# Reading a binding site on a Colletotrichum protein

A lone tryptophan stands out among the methionines, isoleucines and charged residues of this largely helical site. The target is a peptidoglycan binding domain-containing protein from the Colletotrichum destructivum species complex, possibly a single domain of it.

Target sequence: MRQIAQIDRRNRAVTASDQAMSRTVRELMDSAQEMRRATEMIERLASELQGQQTELEIMAHKVRLKQEMMLEIIDDIAAVAENDPGNLMVELQEWRTAIVESDLITGVNDRSHEVESLLDLTSELNDR

Starting 64-residue minibinder: MSELEELLEEVNSAIGSTSSPEKRRIFRKVRRVLKSLLEDFPEDLPPPIIEILKRILEAVKNIL

Co-folded model of the target and the binder:
Amino acid sequence: MRQIAQIDRRNRAVTASDQAMSRTVRELMDSAQEMRRATEMIERLASELQGQQTELEIMAHKVRLKQEMMLEIIDDIAAVAENDPGNLMVELQEWRTAIVESDLITGVNDRSHEVESLLDLTSELNDR
Amino acid sequence: MSELEELLEEVNSAIGSTSSPEKRRIFRKVRRVLKSLLEDFPEDLPPPIIEILKRILEAVKNIL
């Protein structure tokens, strides 16, 4: 009787250990699946960021073309007014500076820097 | 009507009313820039860009 009771206690302990192991395995599998989903989301984000970078490069080219066209107009004005220097030449220089440093090109460059930083982050996250 | 479209109308009027071939040539270059901006950036530009375009147009009217 005592030996049978001892064997029965041991069998219940083994069963409880197996159930705890089974729960641990399920939790590890769920965690691995969550990590895989997170990796897939990061890869999709990186792909979208790459597309934004391409669009920003196209926009920057368009902005540079417009800046060149506007600078040509300023040069034409300067050529016509060559014997009337006054405040106009100061204004022309201010306009050249403002065109080159316009909010459009600054905004594109700032956004491109942000996208590059995010792409670097997505690459680091996927590596670890 | 966007501010670029208003400027474009103003430039077209200036082209029709100016007697100076040099002014007209420069006004046509301003018009080309405005049309190009409307084509590539159909939404409004930042106010500083629009202000620069207004100052350029005013300078062409007054200097020549």

All structures and binding outcomes here are computed, and none has been tested experimentally. Each variant mutates the template, meaning the best binder so far, and is compared with it.

## Variant 1

Problem: Binder L37 touches target K66, and binder A59 touches target W95. Do L37->R and A59->I make the association less stable?

Solution: Yes, predicted stability falls, and the template stays. No reliable pose emerges. Charge repulsion near target K66 or crowding at W95 could be responsible.

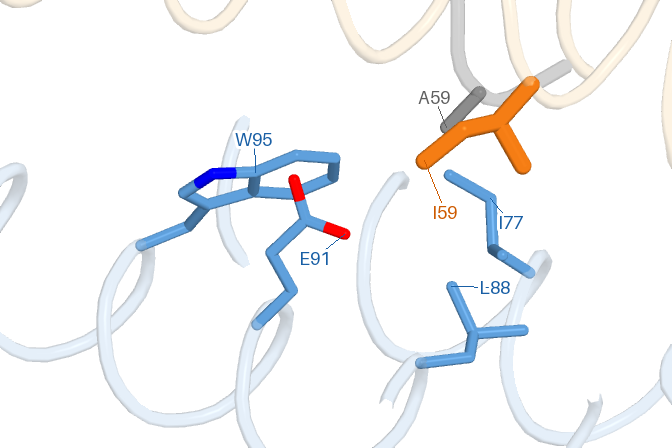
A59->I with target I77, L88, E91 and W95, showing the old side chain in gray, the new in orange and target residues in blue. The close-ups each come from a single predicted structure, whose polar contacts are dashed; the discussion ignores those that don't recur across predictions.

## Variant 2

Problem: Binder R32 touches target M69 and forms a salt bridge with E72, while binder L37 meets target K66. With R32->E and L37->D, is binding less or more avid?

Solution: Less avid, by prediction, so the template stays. E32 loses the bridge and only grazes target M69. D37 pairs with target K66, but binder S36 and D40 stop packing against that lysine. The new ion pair apparently cannot cover these losses.

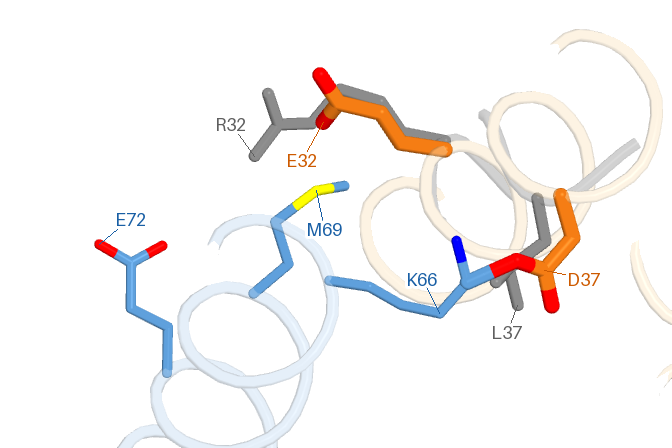
L37->D and R32->E with target K66, M69 and E72.

## Variant 3

Problem: Binder I56, in helix 3, touches target W95. Can the I56->M variant out-bind the template?

Solution: Yes, it is predicted to, and it becomes the template. M56 keeps target W95 and adds M70, I73 and I74, although binder V33 loses target M70. Methionine's longer, flexible chain probably reaches hydrophobic surface that branched isoleucine cannot.

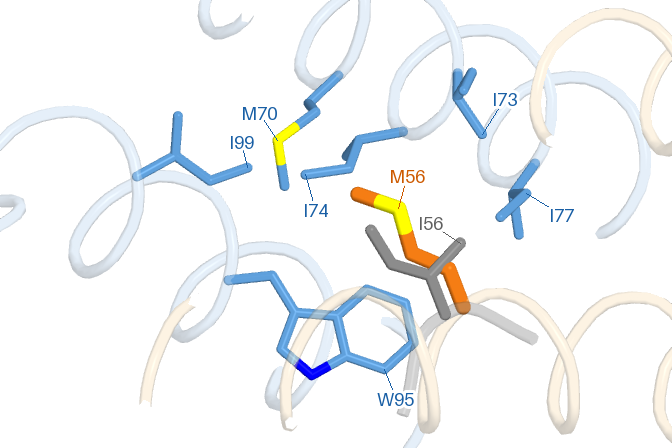
I56->M with target M70, I73, I74, I77, W95 and I99.

## Variant 4

Problem: Binder D40 forms salt bridges with target K62 and K66. Binder I52 lies against target M70, W95, A98 and I99. Is the variant with D40->V and I52->L worse at binding?

Solution: Yes, far worse in the model, with no dependable pose. The template stays. Valine offers the lysines no polar partner, and leucine may fit differently, but their effects cannot be separated.

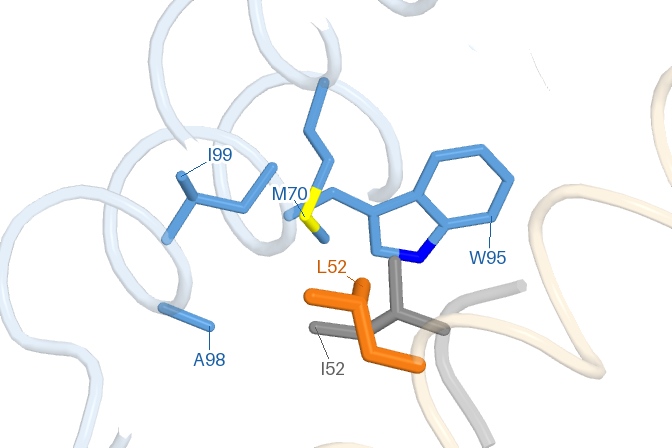
I52->L with target M70, W95, A98 and I99.

## Variant 5

Problem: Binder D40 pairs with target K62 and K66, and binder M56 contacts target M70, I73, I74 and W95. Do D40->P and M56->V make the association less stable?

Solution: Yes, predicted stability drops sharply and the pose is uncertain. The template stays. Proline removes the charge and may distort helix 2, while valine probably lacks methionine's reach.

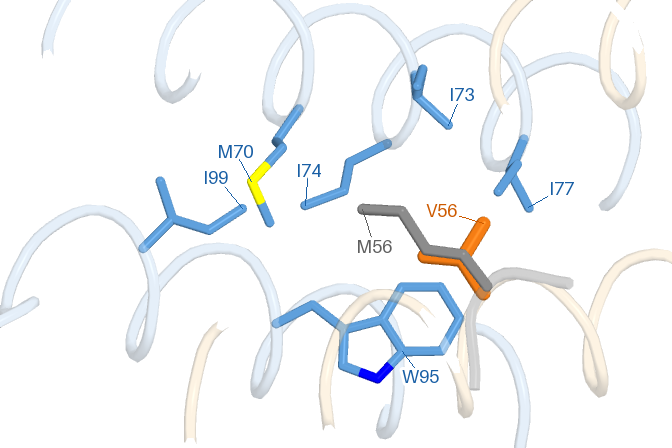
M56->V with target M70, I73, I74, I77, W95 and I99.

## Variant 6

Problem: Binder I26 touches target D76, and binder R55 rests on target W95. With I26->M and R55->E, is binding less or more avid?

Solution: About equally avid in the model, so the template stays. M26 adds target I77, and E55 keeps its contact with target W95 and hydrogen-bonds to it. These additions bring no evident gain.

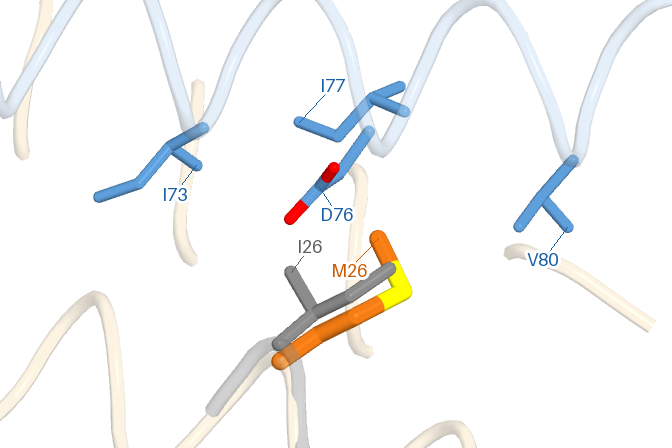
I26->M with target I73, D76, I77 and V80.

## Variant 7

Problem: Binder R32 contacts target M69, and the terminal binder L64 brushes target V80. Can the variant with R32->Y and L64->V out-bind the template?

Solution: No, a tie is predicted, and the template stays. Y32 keeps target M69, while V64 makes no lasting contact. The terminal leucine probably contributes little.

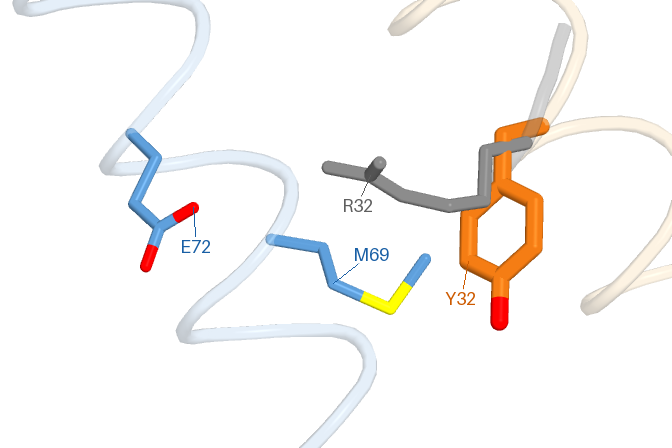
R32->Y with target M69 and E72.

## Variant 8

Problem: Binder R32 meets target M69, and binder D40 both touches and ion-pairs with target K62 and K66. Is the variant with R32->Y and D40->E worse at binding?

Solution: Yes, it is predicted to be worse, and the template stays. Y32 keeps target M69. E40 retains the salt bridges, but neither it nor binder F41 still packs against target K66, and binder V33 loses target I73. Since Y32 is tolerated in variant 7, glutamate's extra length is the likelier cause.

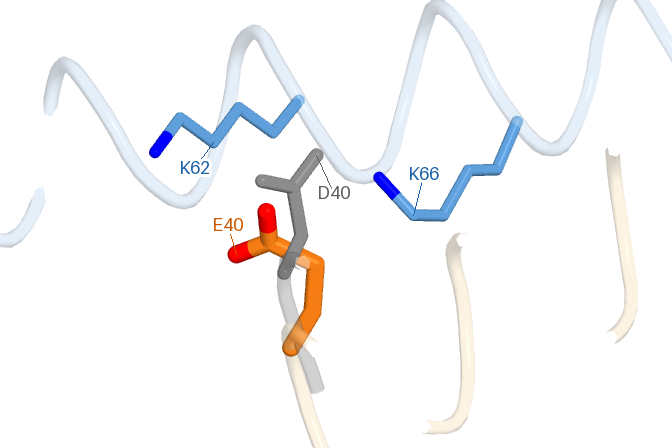
D40->E with target K62 and K66.

## Variant 9

Problem: Binder loop residue P46 touches target L104, and binder L64 grazes target V80. Do P46->N and L64->N make the association less stable?

Solution: No, it is predicted to become more stable, and this variant becomes the template. N46 only brushes target L104, and N64 target D84, which hardly explains the gain. Elsewhere, binder I26 gains target V80 and binder V33 regains target M70, while binder I52 loses target A98. The binder may sit slightly differently.

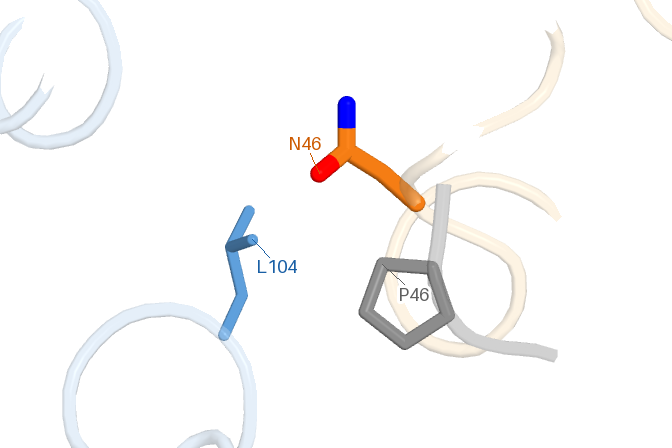
P46->N with target L104.

## Variant 10

Problem: Binder K29 touches target I73 and forms a salt bridge with D76. Binder L37 touches target K66. With K29->R and L37->V, is binding less or more avid?

Solution: Equally avid, or nearly so, by prediction. The template stays. Both replacements keep the same contacts, probably because position 29 remains positive and 37 hydrophobic.

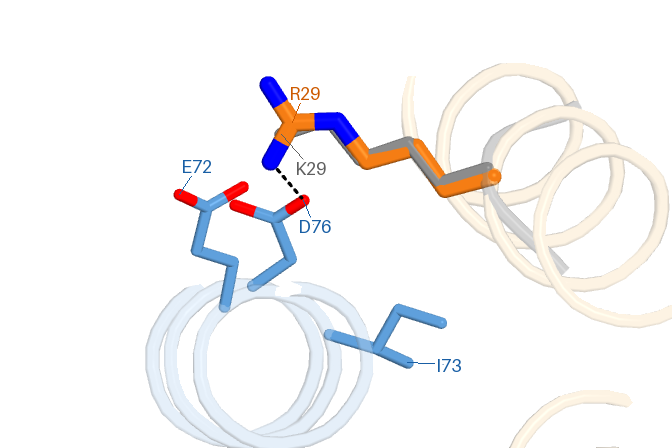
K29->R with target E72, I73 and D76.

## Variant 11

Problem: Binder R55 lies against target W95. Can R55->E alone out-bind the template?

Solution: No, it ties in the model, and the template stays. E55 again touches target W95 and hydrogen-bonds to it. Either long side chain seems able to cover the ring, whatever its charge.

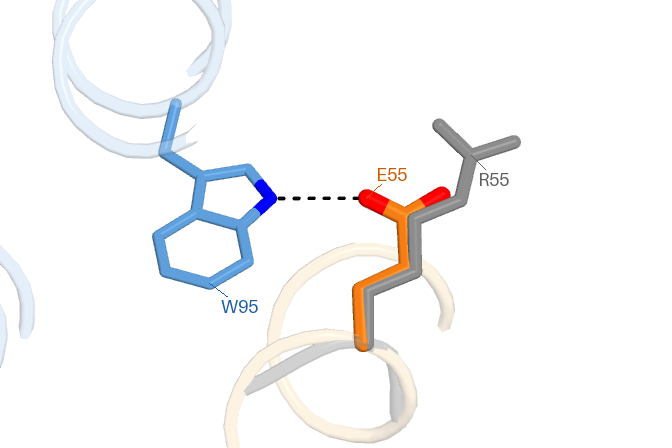
R55->E with target W95.

## Variant 12

Problem: Binder D40 touches target K62 and forms a salt bridge with K66. Binder L53 contacts target M70. Is the variant with D40->N and L53->Q worse at binding?

Solution: No, predicted binding is comparable, and the template stays. N40 loses the bridge but makes a backbone hydrogen bond with target K62, and Q53 keeps target M70. A short polar residue may suffice at 40, even without a charge.

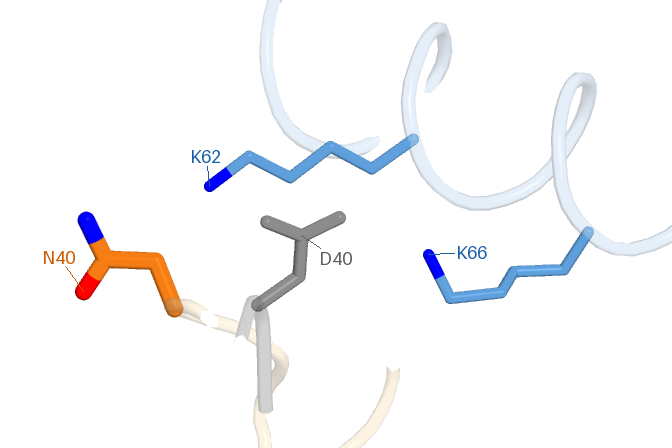
D40->N with target K62 and K66.

## Variant 13

Problem: Binder R32 touches target M69, and binder I49 touches target M70 and L104. Do R32->K and I49->T make the association less stable?

Solution: No, computed stability is about the same, and the template stays. K32 keeps target M69, and T49 keeps target M70 but loses L104. That lost contact seems dispensable here.

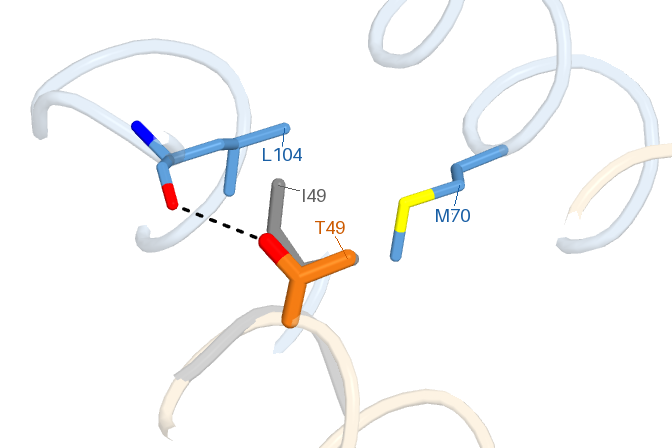
I49->T with target M70 and L104.

## Variant 14

Problem: Binder E22 touches target V80, and binder I63 touches target V80 and L88. With E22->D and I63->L, is binding less or more avid?

Solution: About equally avid in the model, so the template stays. D22 keeps target V80, while L63 trades target L88 for A81. This edge appears to tolerate conservative changes.

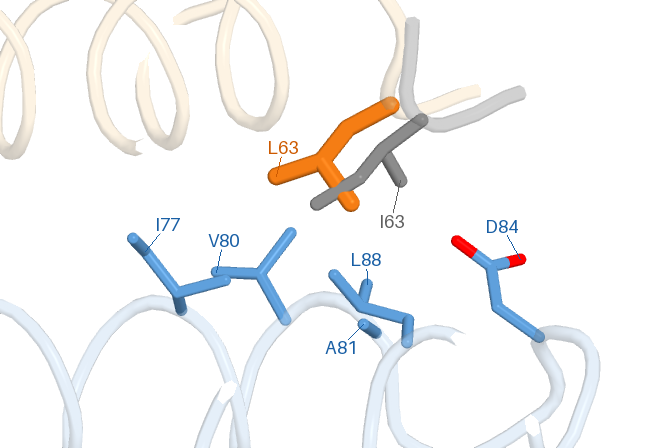
I63->L with target I77, V80, A81, D84 and L88.

## Variant 15

Problem: Binder loop residues D44 and L45 make no persistent target contact. Can the variant with D44->Q and L45->V out-bind the template?

Solution: Yes, it is predicted to, and it becomes the template. Both new residues only graze target L104 and I105. However, binder L37 and F41 gain target L104, with F41 leaving target M59, and binder N46 hydrogen-bonds to target T106. Together, the mutations probably help the binder's loop settle against the target's.

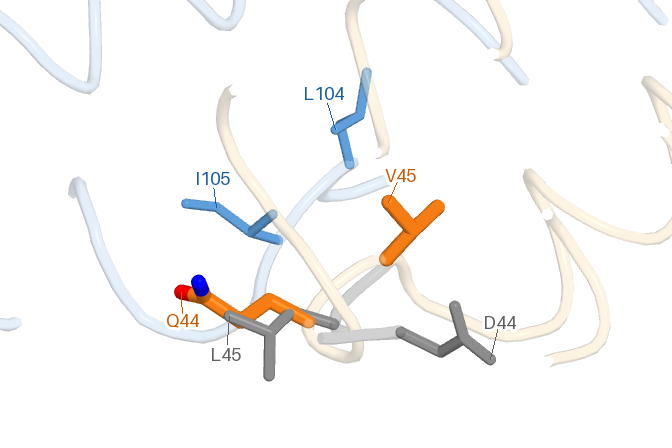
L45->V and D44->Q with target L104 and I105.

## Variant 16

Problem: Binder E22 brushes target V80, and binder L37 contacts target K66 and L104. Is the variant with E22->D and L37->E worse at binding?

Solution: Yes, worse by prediction, and the template stays. D22 touches target V80, while E37 keeps target K66 but loses L104. Binder K29 also loses its bridge to target E72. Since D22 is tolerated in variant 14, placing a charge at hydrophobic position 37 is the likelier problem.

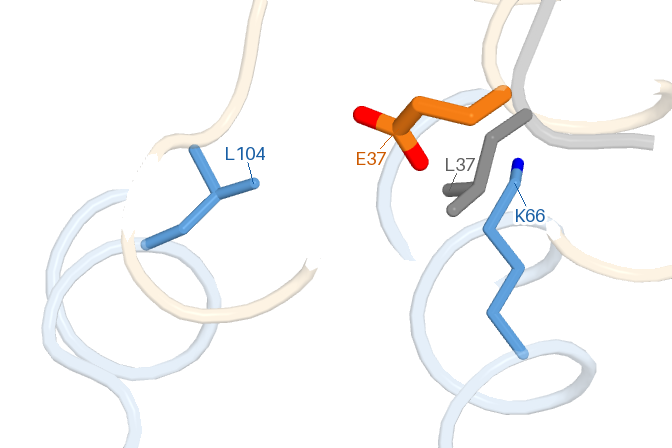
L37->E with target K66 and L104.

## What this target wants

The best design is variant 15, which carries I56->M, P46->N, L64->N, D44->Q and L45->V. It is predicted to bind far better than the start, with a confidently modeled interface.

Final sequence: MSELEELLEEVNSAIGSTSSPEKRRIFRKVRRVLKSLLEDFPEQVNPPIIEILKRMLEAVKNIN

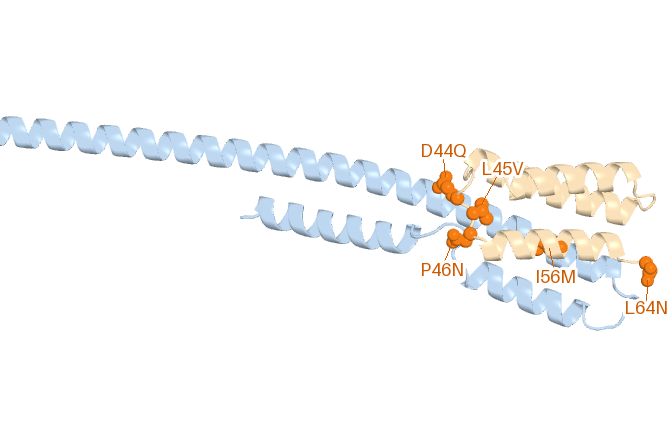
The final complex, with the target pale blue, the binder pale orange and side chains that differ from the start as orange spheres.

The predictions favor a hydrophobic center, with binder V30, V33, I52, M56 and V60 covering target M70, I73, I74, I77 and W95. Long, flexible methionine at 56 is the only gain traced to a single mutation.

Around this center, the models favor a positive binder residue at 29 facing target D76, and a short polar one at 40 facing target K62 and K66. They also favor close contact with the target's loop: binder L37 and F41 against target L104, and binder N46 hydrogen-bonding with target D103, L104 and T106. Binder positions 32 and 55 appear more permissive.

The predictions argue against a charge at binder position 37 and against valine, proline or glutamate at 40, although each of these is tested only alongside another mutation.